# Mutating a nanobody against putative gem-associated protein 7

The target was putative gem-associated protein 7 from Aspidochirotida, possibly a single domain of it.

Target sequence: MNPNVNNTDQEDRAFLRRRFLQCLVAQRNEAAVFRMHNGLVVNAKFGTMDIDFLRIHVSALETPMGIVPEAIIRTRDIISFAFPSTP

Starting nanobody, numbered sequentially rather than by an antibody scheme: QVQLQESGGGLVQAGGSLRLSCAASGSTEGIEDMGWYRQAPGKEREFVATISRGGSTYYADSVKGRFTISRDNAKNTVYLQMNSLKPEDTAVYYCAVEKALSPGSPLYALYWGQGTQVTVSS

The predicted pose of the binder on its target:
Amino acid sequence: MNPNVNNTDQEDRAFLRRRFLQCLVAQRNEAAVFRMHNGLVVNAKFGTMDIDFLRIHVSALETPMGIVPEAIIRTRDIISFAFPSTP
Amino acid sequence: QVQLQESGGGLVQAGGSLRLSCAASGSTEGIEDMGWYRQAPGKEREFVATISRGGSTYYADSVKGRFTISRDNAKNTVYLQMNSLKPEDTAVYYCAVEKALSPGSPLYALYWGQGTQVTVSS
């Protein structure tokens, strides 16, 4: 996603959402860091976001008990997520 | 840890109906949402429907009004009743189950079935 998204009026909102989704597709299998509302910070590989925007599918989720091969992080449970390998 | 057994796929003519079933076994404590996804040849896997432990349902727009998801919590089984089937519904249908990593955890392990083929001929 372009971090320099300008202030745009409401008519451009649909374009910006499509751009965001396109950026997420490009991040498939990239390492991501999720900051959770409960204070946890978790690492996983980004997979995809469901079309309803409620679920983020990840792989290789790191936990104290080991790696979970495939997992779900609910969007309502995260504060933010980032791709450290991407500025 | 969770094993998923799908059934009910097959070949059907347009306008017909099919009912898919998926039974979860193994370490089933902590299963929350159960659902269905599908993947047509050459396309990405897409969301179809999900149902929560409490019975709340959500459907993709493309199937709303034609498909009905339900579950039997005692049997850990999710069903997809597919009516008014169209050729564009042709896909491999995958059962999916989300299991909390621990009680109250915001993190869920995702388990997939092996998929069942649904083919709708015109």

All structures and outcomes here come from computation, not from measurement.

## Y58I

Y58I left predicted affinity about level with the reference, meaning the best design so far, here the starting nanobody. In CDR2, the tyrosine had rested against target D52, whereas isoleucine touched target L54. Trading one neighbor for another brought no clear gain, and the mutation was not kept.

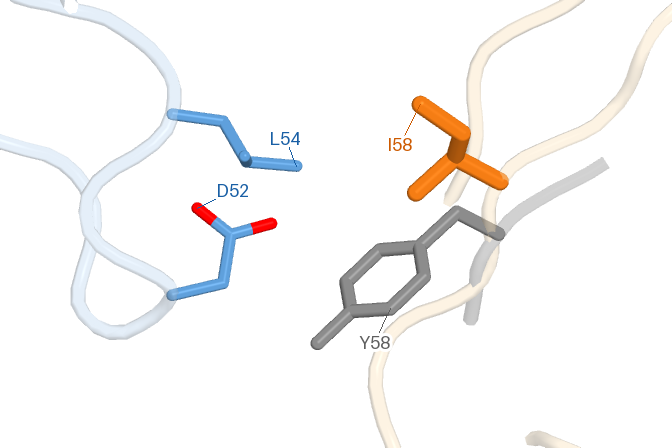
Y58I beside target D52 and L54, with the old side chain gray, the new one orange and target residues blue. The close-ups each come from a single predicted structure, whose polar contacts are dashed; the discussion ignores those that don't recur across predictions.

## Y108W

In terms of predicted binding, Y108W was a step backward. This CDR3 residue formed a backbone hydrogen bond with target I72 and lay against target R74. Tryptophan preserved both and added packing with I72, so the contacts do not explain the decline. Tyrosine stayed.

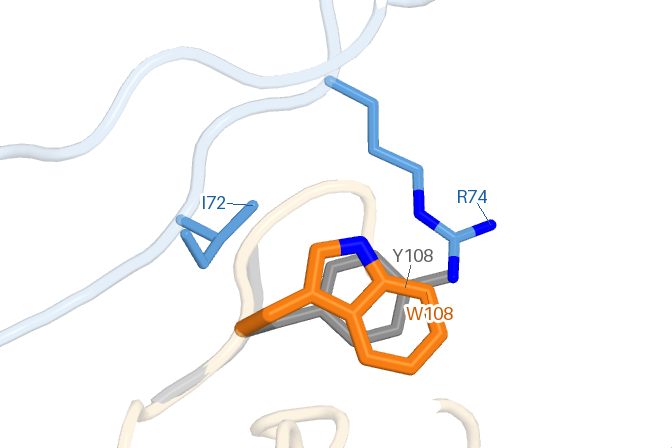
Y108W with target I72 and R74.

## D33E

The D33E mutant was predicted to hold the target about as firmly as the reference. The CDR1 aspartate had formed salt bridges with target R55 and R74. Glutamate, equally charged but longer, bridged only to R55, apparently at little cost. The reference was unchanged.

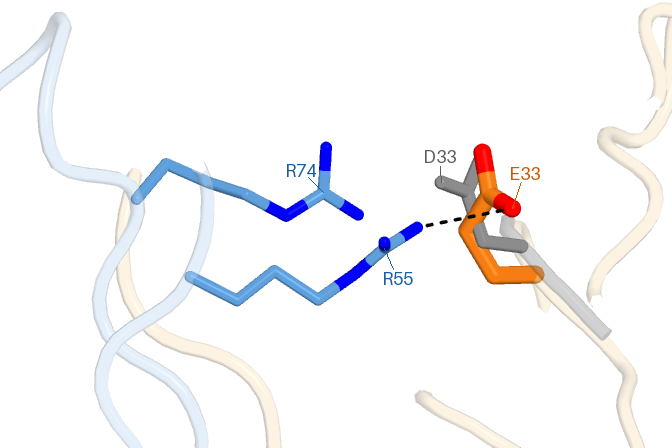
D33E with target R55 and R74.

## D33L + T50N + L107N

According to the model, D33L + T50N + L107N likely diminished binding, and the mutant could not be placed on the target with confidence. In the reference, D33 had paired with target R55 and R74, T50 in CDR2 had touched R55, and L107 in CDR3 had nestled against target L61 and I73. Losing either the charge or the hydrophobic contact could have hurt, but this mutant could not separate them. It was discarded.

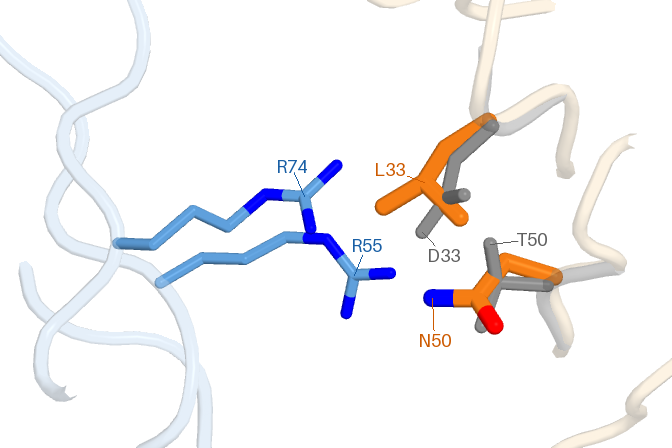
D33L and T50N near target R55 and R74, with the mutant laid onto the earlier design's pose.

## P106K

With P106K, the nanobody was predicted to bind better. The CDR3 proline had touched target M36 and D77. Lysine retained only the D77 contact, while the neighboring binder residue S105 gained a backbone hydrogen bond to target N38. A positive side chain may suit the acidic D77, although no salt bridge appeared, and removing proline may have let the loop settle differently. This mutant became the reference.

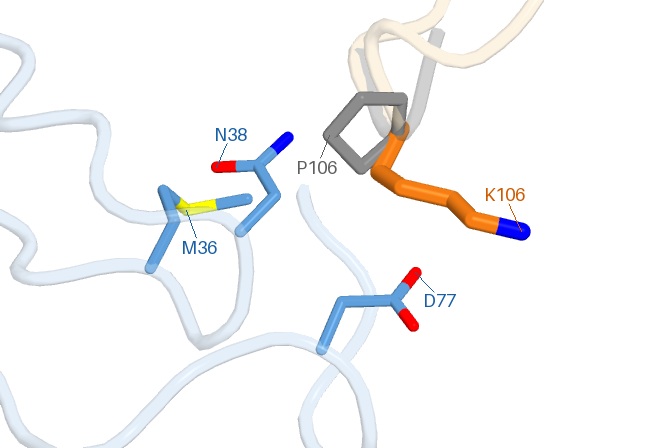
P106K with target M36, N38 and D77.

## L110P

The prediction for L110P was much weaker binding. The CDR3 leucine had packed along target E70, A71 and I72 and made a backbone hydrogen bond with E70. Proline kept the packing but lost that bond, as expected of a residue with no backbone NH.

Elsewhere, binder W112 lost its hydrogen bond to E70, S105 its bond to target N38, and Y37 its packing against target H57. Backbone pairing with this target strand probably held the surrounding interface in place. Leucine stayed.

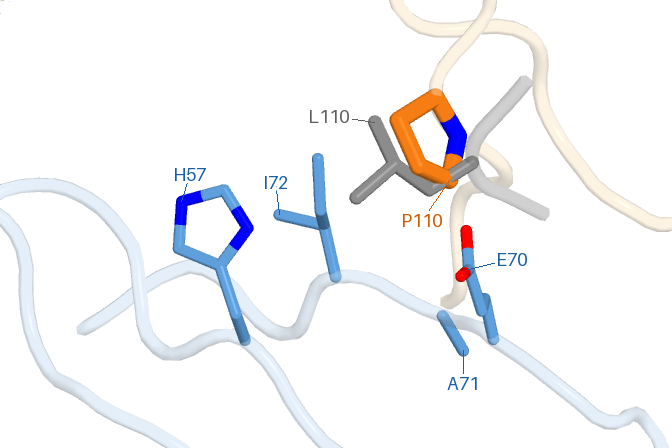
L110P with target H57, E70, A71 and I72.

## D33E + Y58N + A109R

Predicted affinity improved with D33E + Y58N + A109R. In CDR3, alanine had only grazed target V68, E70 and A71, whereas the longer arginine lay against target V68 and P69. Binder position 33 went from a salt bridge with target R74 to simple packing. Position 58, which by now touched target L54, still did so as asparagine. The binder's S105 bond to target N38 disappeared.

The arginine's extra reach is a plausible contributor, but neither A109R nor Y58N was tested alone. All three mutations entered the reference.

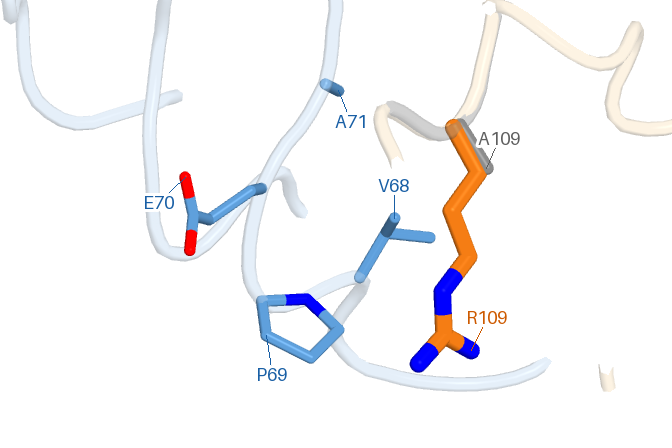
A109R with target V68, P69, E70 and A71.

## N58I

N58I was a large step backward in modelled binding and was dropped. Both asparagine and isoleucine touched target L54, so the contacts offer no explanation. Isoleucine had been neutral when it replaced tyrosine in the starting nanobody, which suggests that its effect depends on the residue it replaces and on the rest of the design.

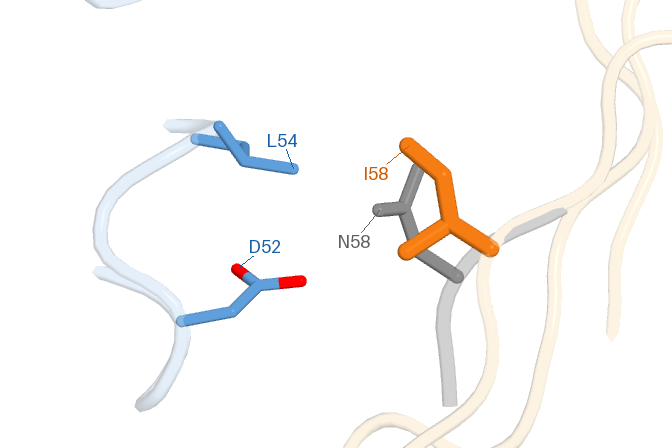
N58I with target D52 and L54.

## N58D + Y108F + L110R

In the N58D + Y108F + L110R mutant, the predicted association was far weaker than in the reference. Aspartate at 58 lost touch with target L54 and found no stable partner. Phenylalanine, lacking a hydroxyl, lost the hydrogen bond that Y108 now made to target R74. Arginine at 110 gave up the backbone bond to target E70 and the packing with E70 and A71, and brought positive charge near target R55.

Binder Y37 also let go of target D50, while binder E98 gained a salt bridge with R55. With so many changes, no single mutation could be blamed. None was kept.

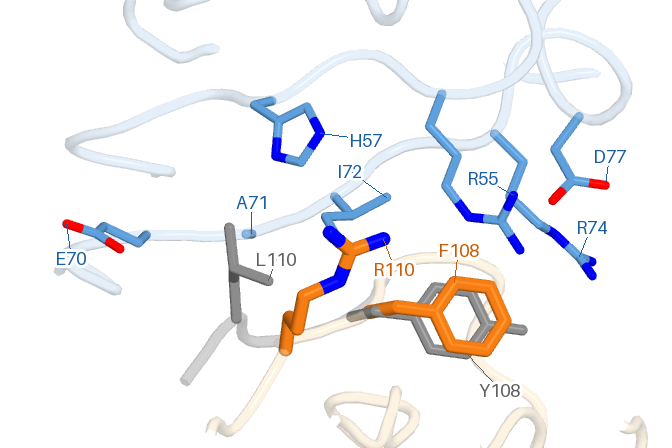
Y108F and L110R with target R55, H57, E70, A71, I72, R74 and D77.

## L107N

By the model's account, L107N likely reduced binding sharply, and no reliable pose emerged. Leucine had sat among target V42, L61 and I73, a hydrophobic patch. Asparagine is similar in size but polar, and its amide would probably find few hydrogen-bond partners there. This mutation may also have contributed to the decline of the earlier triple mutant that contained it. Leucine was retained.

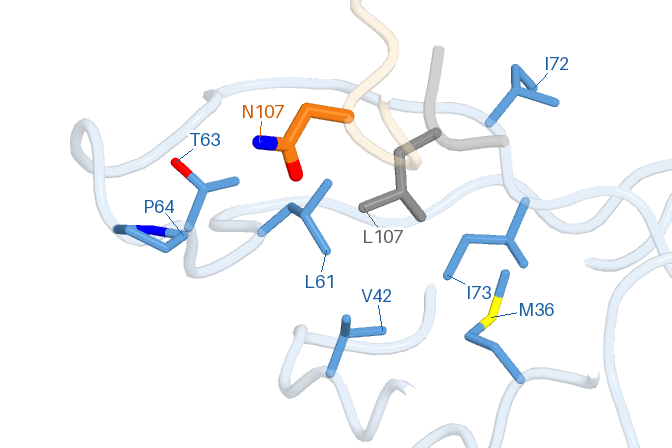
L107N near target V42, L61 and I73, with the mutant laid onto the earlier design's pose.

## E33Q + T50D + Y108I

With E33Q + T50D + Y108I, the nanobody was expected to bind much worse. Glutamine at 33 left target R74 and only brushed target R55. Aspartate at 50 turned a marginal contact with R55 into a salt bridge, and binder E98 also paired with R55. Isoleucine at 108 kept the backbone bond to target I72 but lost the hydrogen bond to R74.

Binder framework residues Y37 and F47 also parted from target D50. The new salt bridges evidently did not offset the losses, and the reference stood.

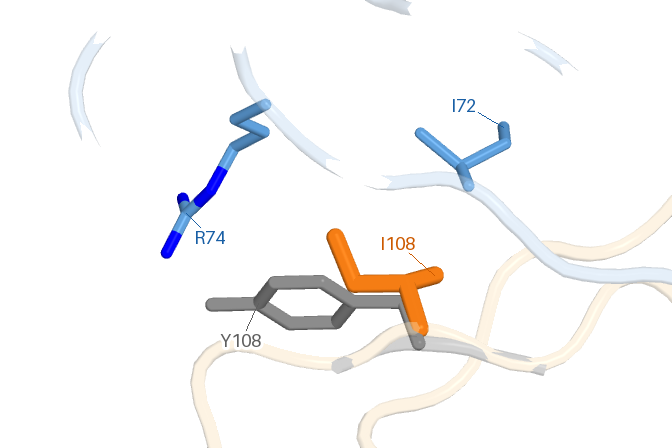
Y108I, within the triple mutant, beside target I72 and R74.

## Y108I

On its own, Y108I greatly weakened predicted binding, so it could have accounted for much of the preceding result. Isoleucine kept the backbone bond to target I72 and touched both I72 and R74, but could not hydrogen-bond to the arginine. Binder L107 lost target I73, and binder F47 lost target D52 and R55. New salt bridges, from binder E32 to R74 and from E98 to R55, did not compensate.

Since tryptophan had also fared worse, the site seemed to prefer tyrosine's particular shape and hydroxyl over hydrophobic bulk alone. Tyrosine stayed.

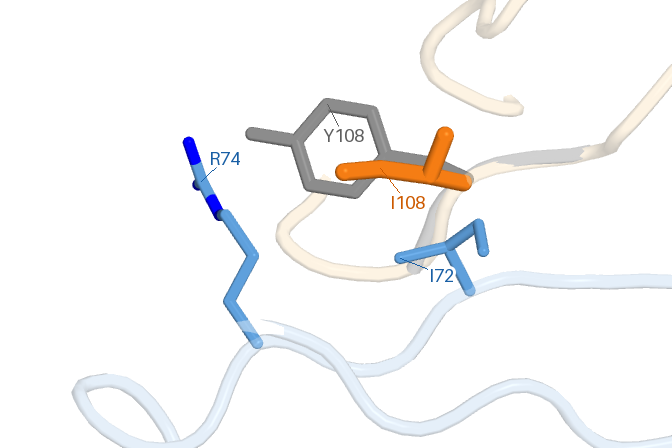
Y108I with target I72 and R74.

## N58E

Computed affinity worsened with N58E. Glutamate gave up the contact with target L54 and placed its negative charge close to target D52. Binder F47 lost its contact with D52, and Y108 its hydrogen bond to target R74. Repulsion may have contributed, although it cannot explain why uncharged isoleucine had also lost to asparagine. The mutation was not adopted.

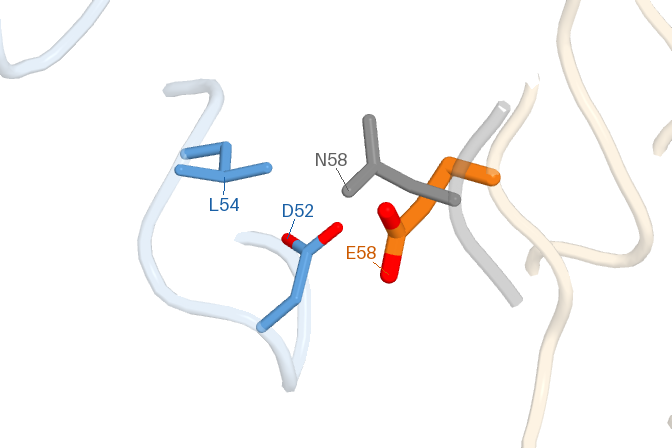
N58E with target D52 and L54.

## E32R + P103S + K106V

For predicted binding, E32R + P103S + K106V was a setback. In CDR1, E32 had been at the fringe of target R74, and arginine there brought like charge near target R74 and R76. Position 103 in CDR3 had no lasting target contact as either proline or serine. Valine at 106 still touched target D77, but without lysine's complementary charge, and binder Y108 lost its hydrogen bond to R74.

Both charge changes looked unfavorable, though neither was isolated. The reference was unchanged.

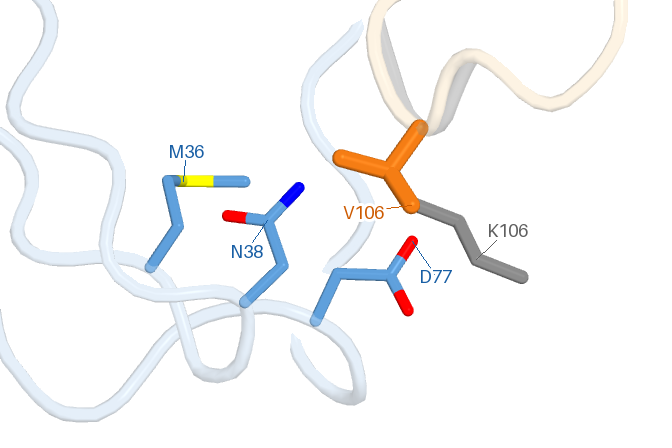
K106V with target M36, N38 and D77.

## N58H

The N58H mutant was modelled as holding the target more weakly than the reference. Histidine kept the contact with target L54. Farther away, binder Y37 lost its hydrogen bond and packing with target D50, and E33 left target R74, while E98 gained a salt bridge with target R55. The larger ring may have shifted the framework against the target. Asparagine stayed.

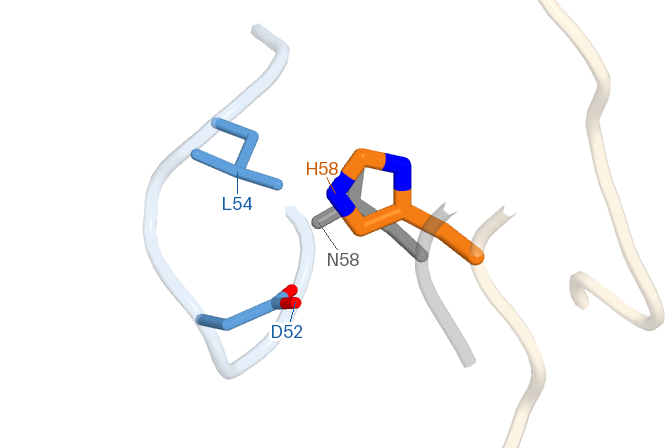
N58H with target D52 and L54.

## E98N

The model indicated that E98N likely enhanced binding. The CDR3 glutamate had touched target I72 and formed a salt bridge with target R74, and asparagine kept only the I72 contact. Binder T50 now rested against target R55, and L107 reached target M36. On the other hand, E33 lost R74, R109 lost target P69, and K106 came near the like charge of R74.

These mixed changes do not fully explain the gain. A shorter, neutral side chain may have allowed closer packing nearby, or been less costly to bury. This mutant became the reference.

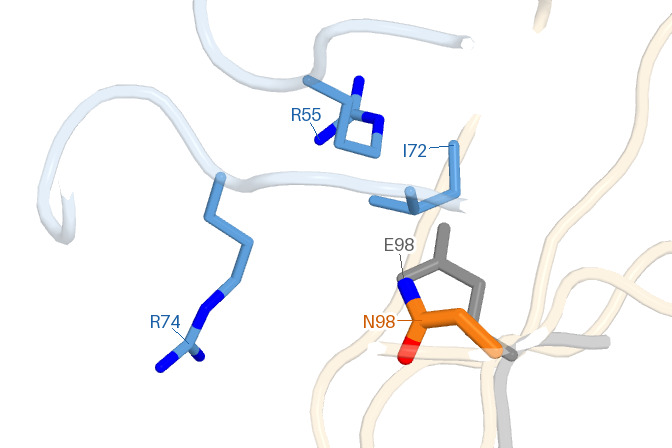
E98N with target R55, I72 and R74.

## N58V

With N58V, predicted binding ended up worse. Valine touched target L54 as asparagine had, but binder T50 lost its contact with target R55. As with isoleucine, a hydrophobic side chain beside L54 did not improve on the small, neutral amide. The mutation was not kept.

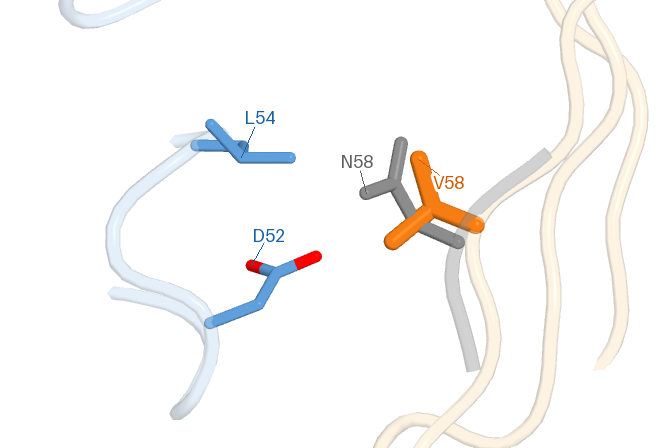
N58V with target D52 and L54.

## The resulting nanobody

The best design carried D33E + Y58N + E98N + P106K + A109R. It was predicted to bind far better than the starting nanobody, with a confidently modelled interface.

Final sequence: QVQLQESGGGLVQAGGSLRLSCAASGSTEGIEEMGWYRQAPGKEREFVATISRGGSTNYADSVKGRFTISRDNAKNTVYLQMNSLKPEDTAVYYCAVNKALSPGSKLYRLYWGQGTQVTVSS

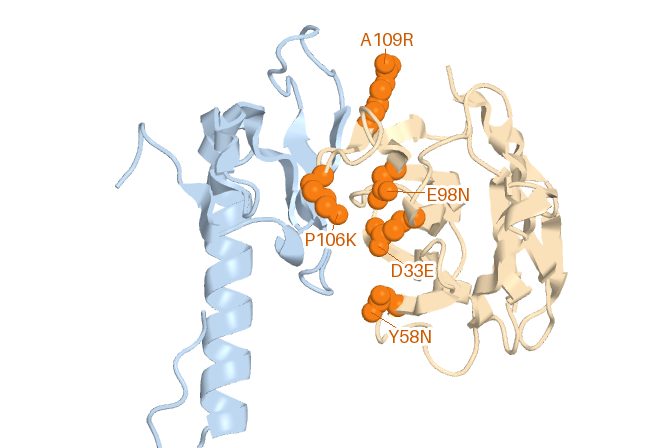
The whole final complex, with the target pale blue, the binder pale orange and the side chains that differ from the start as orange spheres.

## What the target wants from a binder

The predictions favored a CDR3 that pairs with the target's E70–I72 strand through the backbones of binder residues 108 and 110. They favored leucine at 107 for the hydrophobic patch of target M36, V42, L61 and I73, tyrosine at 108 against target R74, and leucine at 110. Lysine suited 106 near target D77, and asparagine beat glutamate at 98. Arginine at 109, beside target V68, was supported only as part of a combination.

Outside CDR3, asparagine at 58 outperformed every replacement tried against it, and either acidic residue served at 33 near target R55. Binder framework residues Y37, E44, F47 and W112 completed the modelled interface, though none was mutated.

The predictions argued against asparagine at 107, proline at 110, and tryptophan or isoleucine at 108. They also cautioned against acidic residues near target D52 and, less directly, arginines near target R55, R74 and R76. Extra salt bridges were a poor guide: mutants that gained them often fared worse, while E98N gave one up and improved predicted binding.